# Side-chain choices in a minibinder for lambda protein D

The target is bacteriophage lambda head decoration protein D.

Target sequence: MTTLAADAVRDYSLGEIEEYPVIAADIIYQGAAVGENGSGYARPLVAGDPFLGFADRQVDNSAGAAGAKTVRVKTKGRLTLAIAAIAITANDHPAVYASDDDTFTLTVGTNTLIGYVSRWVSTGVAVVEFDTALVKAALQA

Starting binder sequence: GPEAERYLEEFKKLYKELIAYIAKLRKEGNPSDKELRELKKIIEKVIDVDEKFVEVADDKDIEKYYAYVAETNKPNMEPLKFLARIINEVENQ

Computed backbone of the complex, before any changes:
């Protein structure tokens, strides 16, 4: 067991943006929900992928090997999403899941948890709060 | 009950109007300030009837409402995504 014997200088960041290597032969569009493919590469989210965040800008790796390019993702925030099942009762903050990089649902199924409704906007539309740290914590509960 | 049924029918009418207007704006692109004000008015009418419905609805009425919303929104997700984008752009000013 080791305890520090001197100061350790650490370089901190806010953690709201991350970069991940991108899967081979694919394009991640700006605003896409981004998932992890099981081997450490980011891709347009597939249901069941661990959620990495929303893509900050397009990354075209269509001609590249895995990891040839990286994608910047927003790991926390709020955004307005269209969700078919959203009704006036959504102010009880239901969990929100992604079934692909642009399809969002309240149905668990095999879908990926991304966050929770922050507030109802109108039927079919809600503000969703996402935070990849909170998603990880919810999965451990 | 019959009061909830009247509000549900009014909701269906107004919601179809909303979806049609969003689809029109999506096809035209770049809504004007006047068009955005009209969109807001339609949304407010839908919200008003939603609130009235919930005040008088029983569990069976709520089930009908959820079924209608899900069935209606499923083929209209592209207009709804466009609305969500407009709202994101306005709120992120």
């Amino acid at each position: 067991m080791t305890t520090l014997a001197a100061d350790a200088v650490r370089d901190y960041s806010l953690g709201e943006i991350e970069e991940y290597p991108v899967i081979a032969a694919d394009i991640i569009y700006q605003g896409a929900a981004v998932g992890e493919n099981g081997s450490g590469y980011a891709r347009p989210l597939v249901a069941g992928d661990p959620f990495l965040g929303f893509a900050d800008r397009q990354v075209d790796n269509s001609a590249g090997a895995a990891g040839a390019k990286t994608v910047r993702v927003k790991t926390k925030g709020r955004l307005t999403l269209a969700i078919a099942a959203i009704a006036i009762t959504a102010n009880d903050h239901p969990a929100v899941y992604a079934s692909d990089d642009d399809t969002f649902t309240l149905t668990v199924g095999t879908n990926t948890l991304i966050g929770y409704v922050s507030r109802w906007v109108s039927t079919g539309v809600a503000v969703v709060e996402f935070d990849t740290a909170l998603v990880k914590a919810a999965l451990q509960a | 009950g019959p009061e909830a049924e009247r509000y549900l029918e009014e909701f269906k009418k107004l919601y179809k109007e909303l979806i049609a207007y969003i689809a029109k704006l999506r096809k035209e692109g770049n809504p004007s300030d006047k068009e955005l004000r009209e969109l807001k008015k339609i949304i407010e009418k839908v919200i008003d009837v939603d609130e009235k419905f919930v005040e008088v609805a029983d569990d069976k009425d709520i089930e009908k409402y959820y079924a209608y919303v899900a069935e209606t929104n499923k083929p209209n997700m592209e207009p709804l995504k466009f609305l969500a984008r407009i709202i994101n752009e306005v709120e992120n000013q």

The structures and binding effects described here are all computed, and only experiments could confirm them.

## Helices 2, 3 and 4

What happens when Glu89 to Lys reverses a charge on helix 4 of the starting binder?

Prediction: Computed binding is essentially unchanged. Neither side chain has a lasting contact with the target, which probably explains why the charge matters little. The starting binder remains the reference, the best design so far, on which each variant is built and against which it is judged.

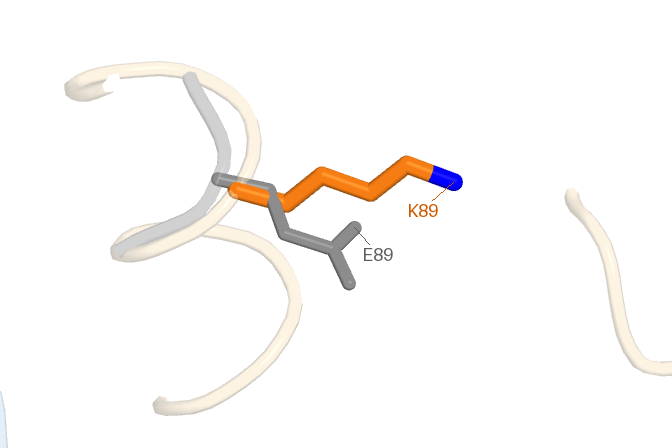
Glu89 to Lys has no target residue near enough to draw; close-ups show old side chains in gray, new ones in orange and target residues in blue. Throughout, dashed lines are the polar contacts of just the one model drawn; the description keeps to bonds found in a majority of the models.

How does the binder fare with Ile47 to Val on helix 2 and Val69 to Met on helix 3?

Prediction: The pair comes out level with the reference and is not kept. Val47 still rests against target Trp120. Met69 keeps valine's contact with target Thr123 and also reaches target Ala85, Ile86 and Ala87, while binder Met77 loses target Ile83. The wider reach brings no net gain in this combination.

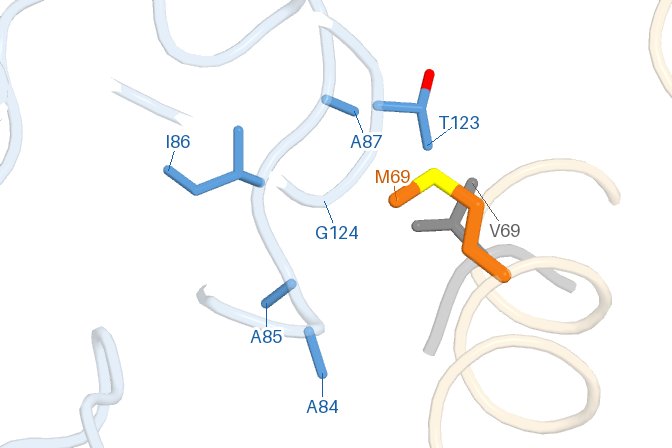
Val69 to Met is shown with target Ala85, Ile86, Ala87 and Thr123.

What does Leu80 to Tyr do on binder helix 4?

Prediction: This variant is expected to be a weaker binder, so Leu80 stays. Leucine only grazes target Ala82, Thr123, Gly124 and Val125. With tyrosine, the binder cannot be placed reliably, suggesting that this loosely filled spot does not accommodate a large ring with a polar tip.

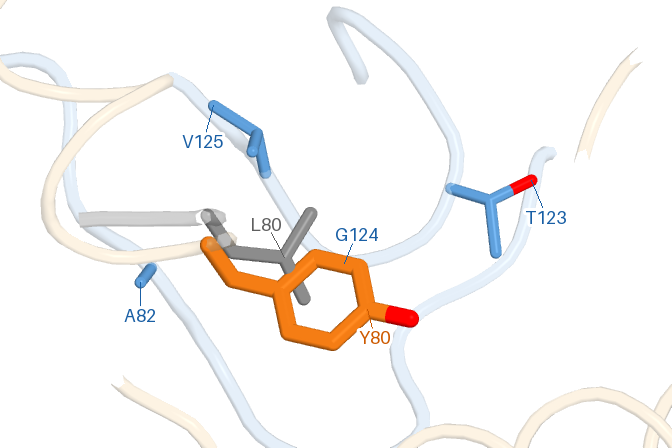
Leu80 to Tyr appears beside target Ala82, Thr123, Gly124 and Val125.

Does Glu51 to Val, on binder helix 2, make a difference?

Prediction: The predicted effect is neutral, and the reference stands. Valine is hydrophobic, but like glutamate it merely brushes target Ile88, so it probably buries little extra surface. Elsewhere, binder Lys81 loses its contact with target Ala82.

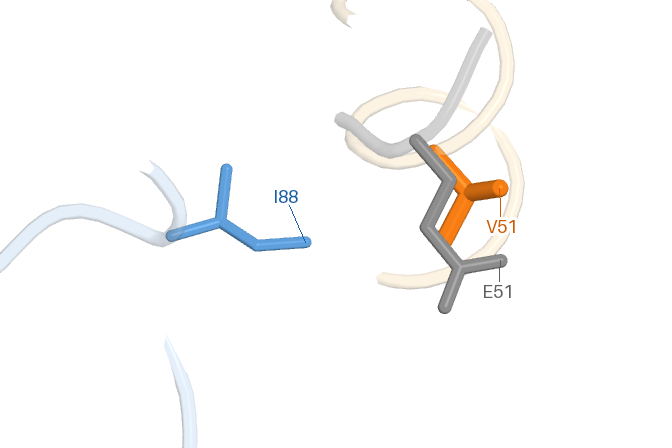
Glu51 to Val is drawn with target Ile88.

## Helix 4 along the target strand

What is the effect of Asn88 to Tyr on binder helix 4?

Prediction: The replacement is computed to be unfavorable and is dropped. Asn88 lies against target Thr80 and hydrogen-bonds to its backbone, whereas the tyrosine variant has no dependable bound arrangement. The ring may be too bulky beside this strand.

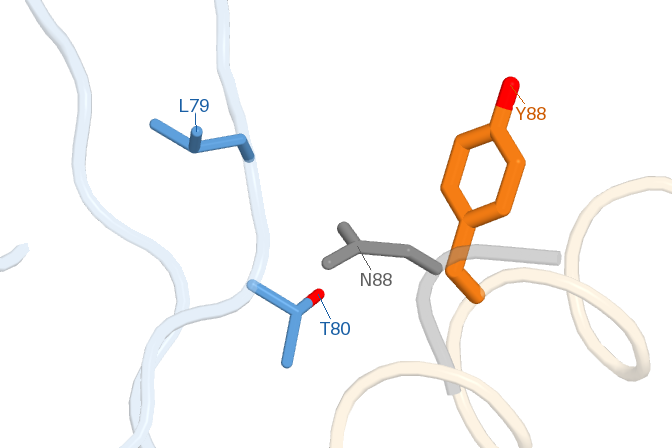
Asn88 to Tyr is shown near target Leu79 and Thr80.

How does Ala84 to Gln, one turn earlier on that helix, compare?

Prediction: It comes out behind in the prediction, and alanine is retained. The methyl group of Ala84 nestles against target Thr80 and Leu81. With glutamine the binder's position becomes uncertain, plausibly because a long polar side chain does not fit where helix meets strand.

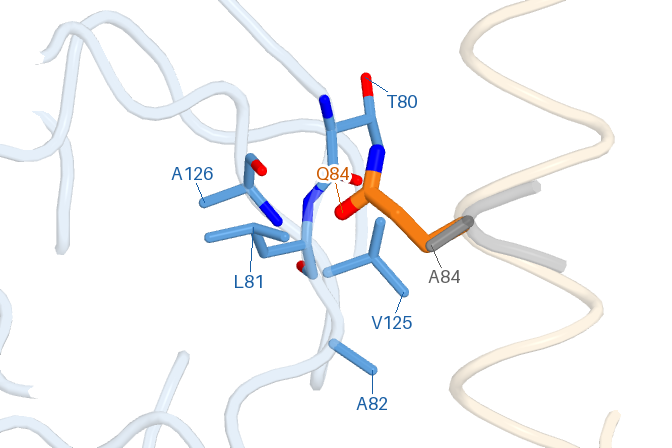
Ala84 to Gln is overlaid on the reference pose, with target Thr80, Leu81, Ala82 and Val125.

What follows from combining Leu80 to Lys and Lys81 to Leu on binder helix 4?

Prediction: Predicted binding is reduced, and neither replacement is kept. Lys81 touches target Ala82 and Asp102, forming a salt bridge with the aspartate and a hydrogen bond to its backbone. A leucine side chain can make neither bond, and Lys80 would bring a charge near target Ala82 and Val125. Either could be responsible, but the variant gives no trustworthy complex to inspect.

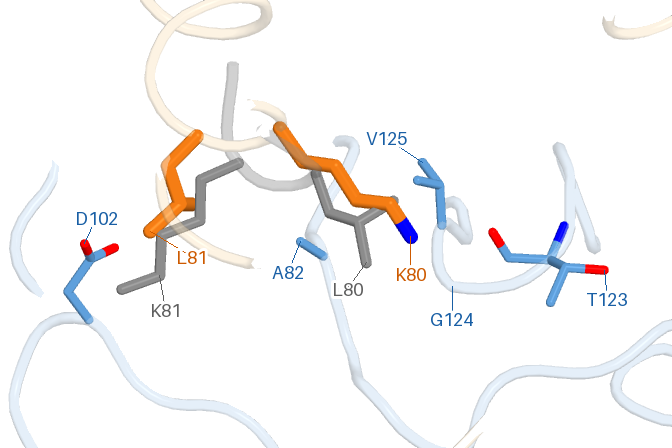
Leu80 to Lys and Lys81 to Leu are overlaid on the reference pose, with target Ala82, Asp102 and Val125.

## Contacts around target Ile88, Thr80 and Thr123

How does the binder respond to Asp50 to Met on helix 2?

Prediction: Modelled binding stays about the same, so Asp50 remains. Aspartate touches target Ile88 and Trp120 and hydrogen-bonds to target Thr123. Methionine keeps only the Ile88 contact. The lost interactions may be worth little, or a hydrophobic partner for that isoleucine may offset them.

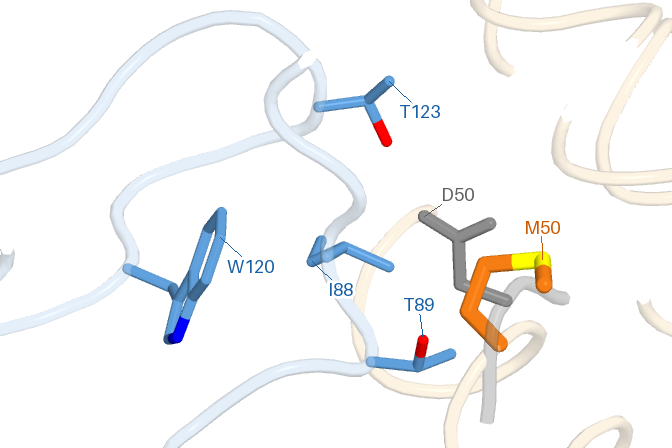
Asp50 to Met appears with target Ile88, Thr89, Trp120 and Thr123.

What comes of pairing Tyr66 to Leu on binder helix 3 with Ile87 to Val on helix 4?

Prediction: The variant comes out far ahead in the prediction and becomes the reference, carrying both replacements forward. Tyr66 rests on target Ala87, while Leu66 only skims target Ala87 and Thr89. Val87 preserves isoleucine's contact with target Thr80. Binder Ile47 gains target Ser122 and binder Val69 gains target Ala87, although binder Lys81 loses target Ala82. Smaller side chains may let the helices settle more comfortably, but neither replacement can be credited alone.

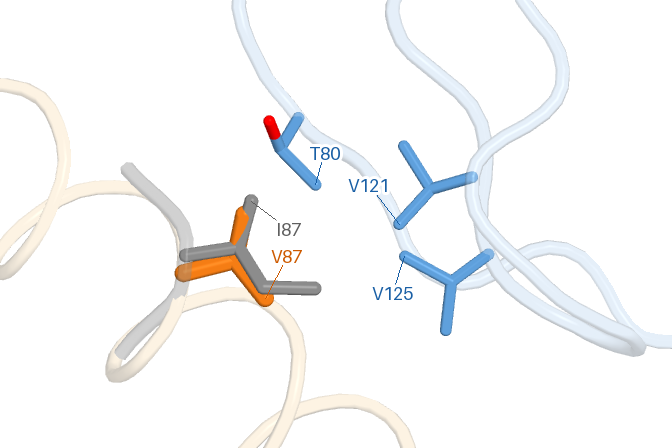
Ile87 to Val is drawn with target Thr80, Val121 and Val125.

What does Phe11 to Glu change on binder helix 1?

Prediction: The computed effect is about neutral, and the variant is set aside. Phe11 touches target Thr123, but glutamate has no stable target partner. Binder Tyr15 and Asp50 lose their hydrogen bonds to that threonine, and binder Ile47 leaves target Ser122. Binder Val69, Ala70 and Asn73 pick up target Ala85, which may compensate.

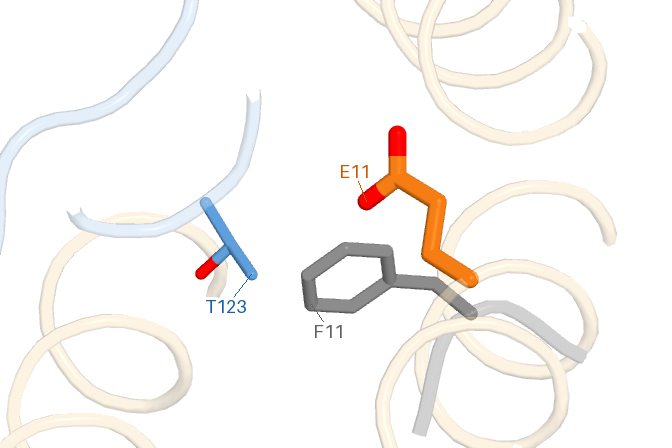
Phe11 to Glu is shown with target Thr123.

## Helices 3 and 4 from target Thr80 to Ala84

How does Asn73 to Phe, on binder helix 3, turn out?

Prediction: The predicted effect is negative, so Asn73 stays. Asparagine touches target Ala84 and hydrogen-bonds to its backbone. Phenylalanine spreads over target Ala82, Ile83 and Ala84 but cannot form that bond. Among other shifts, binder Met77 loses target Ala82 and binder Val54 loses target Ile88. This loop's backbone seems better served by a polar partner than by a broad ring.

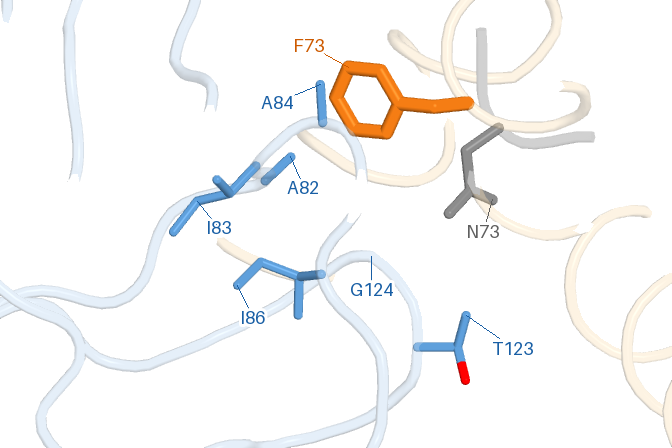
Asn73 to Phe appears among target Ala82, Ile83, Ala84 and Thr123.

What is the result of Ala84 to Tyr on binder helix 4?

Prediction: A far weaker binder is expected, and the reference holds. Binder Ala84 now sits against target Thr80, Leu81 and Ala82. The tyrosine variant, like the glutamine one, finds no convincing placement, consistent with too little room for a large side chain.

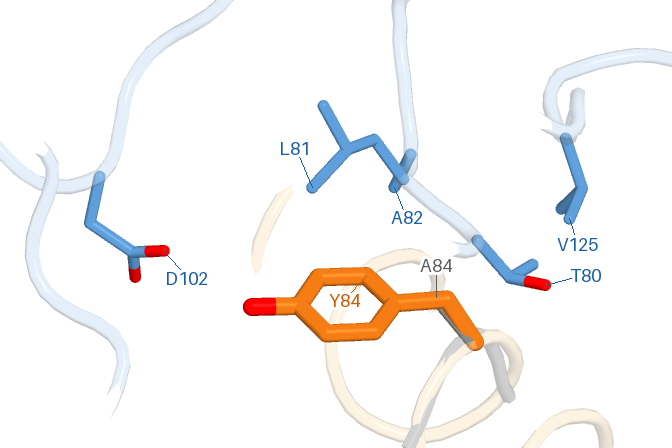
Ala84 to Tyr is overlaid on the reference pose, with target Thr80, Leu81, Ala82 and Asp102.

And what of Ala84 to Gly at the same binder position?

Prediction: Predicted binding is sharply reduced, and alanine again remains. Without the methyl group, close packing against the strand gives way to faint contact with target Thr80 and Val125. Glycine also tends to destabilize helices. Together, the variants here suggest a small space that alanine fills well.

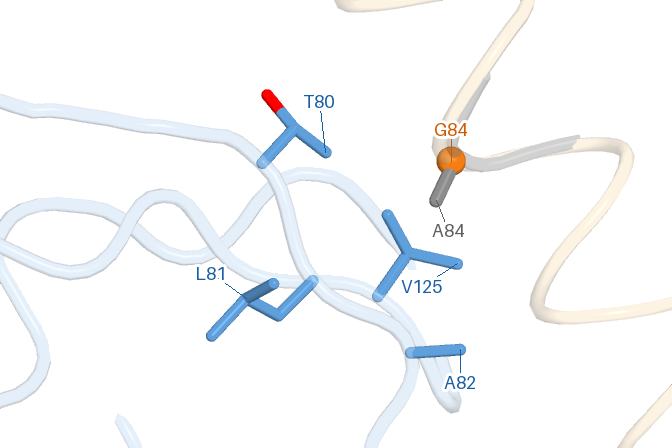
Ala84 to Gly is drawn with target Thr80, Leu81, Ala82 and Val125.

Where does Asn88 to Glu, on helix 4, leave the binder?

Prediction: It falls far behind in the prediction and is not kept. Like asparagine, glutamate touches target Thr80 and hydrogen-bonds to both its backbone and side chain, while binder Lys81 regains target Ala82. These contacts do not explain the loss, though the added charge or length may carry a cost.

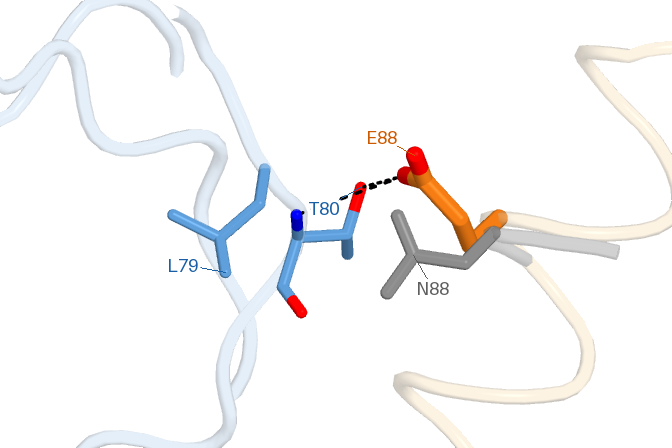
Asn88 to Glu is shown beside target Leu79 and Thr80.

What happens with Leu83 to Pro within binder helix 4?

Prediction: The replacement is computed to be strongly unfavorable, so Leu83 stays. Leucine makes a hydrophobic contact with target Val125, while the proline variant cannot be positioned with any certainty. Proline lacks the backbone hydrogen used in helical bonding, so it may distort the helix as well as remove that packing.

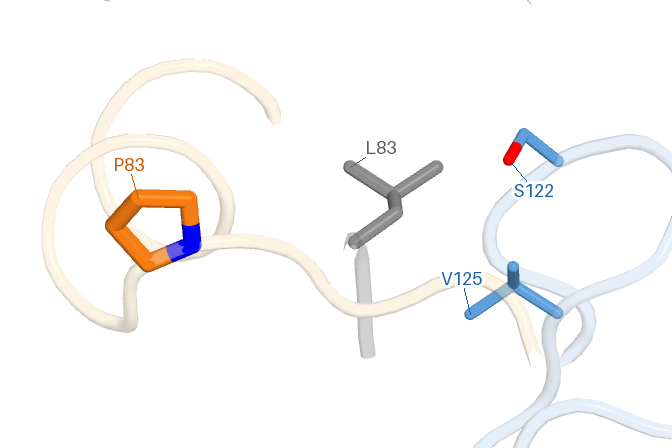
Leu83 to Pro is overlaid on the reference pose, with target Ser122 and Val125.

## Side chains near target Thr123 and Thr80

How does Phe11 to Met, on binder helix 1, compare with the reference?

Prediction: This variant is expected to be a stronger binder and becomes the reference. Methionine gives up the ring's contact with target Thr123, and binder Tyr15 and Asp50 lose their hydrogen bonds there. Binder Ile47 also leaves target Ser122. Glutamate causes the same losses, so the benefit may lie in what differs: binder Asn73 now hydrogen-bonds to target Thr123, binder Leu80 meets target Val125, and binder Lys81 regains target Ala82. Met11 has no lasting target contact itself and probably acts indirectly.

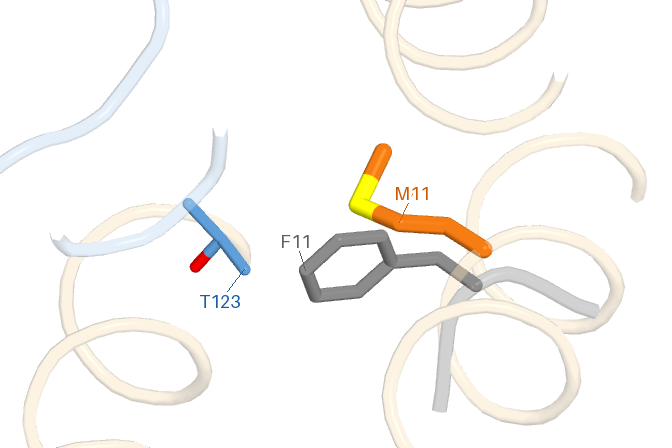
Phe11 to Met appears with target Thr123.

What is the effect of Asn88 to Pro, toward the end of binder helix 4?

Prediction: Predicted binding is improved, and Pro88 joins the reference. Asparagine's contact and backbone hydrogen bond with target Thr80 disappear, proline has no persistent target partner, and binder Leu80 loses target Val125. The contacts do not account for the gain. Given the tyrosine and glutamate results, a compact residue may matter more here than the hydrogen bond, and proline may be easier to accommodate near the helix end than at position 83.

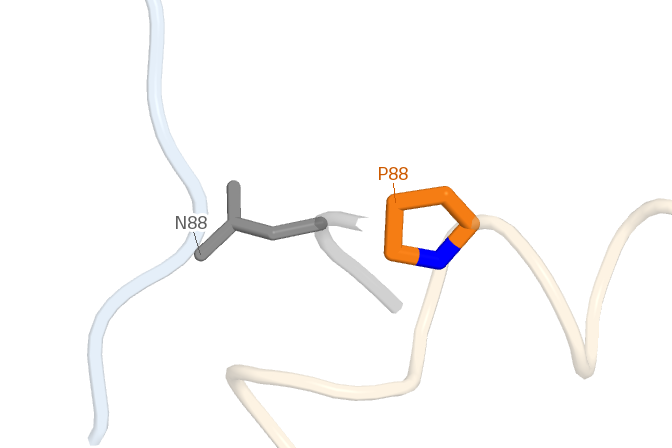
Asn88 to Pro is shown with the previous binder overlaid on the new pose and no target residue near enough to draw.

What does Asp50 to Glu do on binder helix 2?

Prediction: The predicted effect is negative, and Asp50 is retained. Aspartate touches target Ile88 and Trp120, whereas the longer glutamate keeps Ile88, loses Trp120 and hydrogen-bonds to target Thr123. Binder Tyr15 and Val69 also gain interactions with that threonine, but binder Asn73 loses its bond to it and binder Glu51 leaves target Ile88. Methionine loses Trp120 without a penalty in an earlier reference, so this wider rearrangement may be the cause.

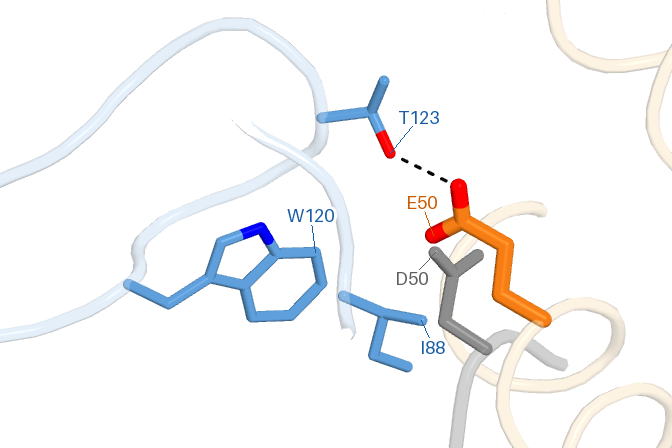
Asp50 to Glu is drawn with target Ile88, Trp120 and Thr123.

## The whole interface

The best design overall combines Phe11 to Met, Tyr66 to Leu, Ile87 to Val and Asn88 to Pro. It comes out far ahead of the starting binder in the prediction, with a confidently modelled interface.

Final binder sequence: GPEAERYLEEMKKLYKELIAYIAKLRKEGNPSDKELRELKKIIEKVIDVDEKFVEVADDKDIEKYLAYVAETNKPNMEPLKFLARIVPEVENQ

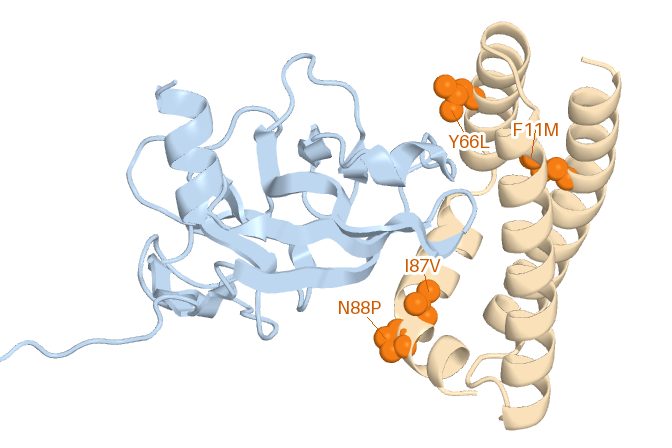
The final complex shows the target in pale blue and the binder in pale orange, with side chains that differ from the start as orange spheres.

The predictions favor a binder whose helix 4 lies closely along the target strand from Thr80 to Ala82. Alanine suits binder position 84, where both larger and smaller residues fare worse. Around it, hydrophobic Met77 covers target Ala82 to Ala84, Leu83 meets target Val125, and Val87 meets target Thr80 and Val121. Charged residues flank this packing, with binder Lys81 paired to target Asp102 and binder Glu91 to target Arg119.

On helix 3, the predictions favor polar Asn73, which hydrogen-bonds to target Thr123 and the backbone of target Ala84. Binder Tyr65 and Val69 cover target Ala87. On helix 2, Ile47 and Asp50 meet target Trp120, while Asp50 and Glu51 meet target Ile88. Binder Tyr15 rests on target Thr123. Methionine at binder position 11 and proline at 88 are preferred despite lacking steady target contacts, and Leu66 with Val87 is supported as a pair.

In the binder, the predictions argue against aromatic rings at 73, 80, 84 and 88, glycine or glutamine at 84, proline at 83, glutamate at 50 or 88, and swapping Leu80 with Lys81. Overall they favor compact side chains where helix 4 meets the strand, and added contacts alone do not ensure stronger predicted binding.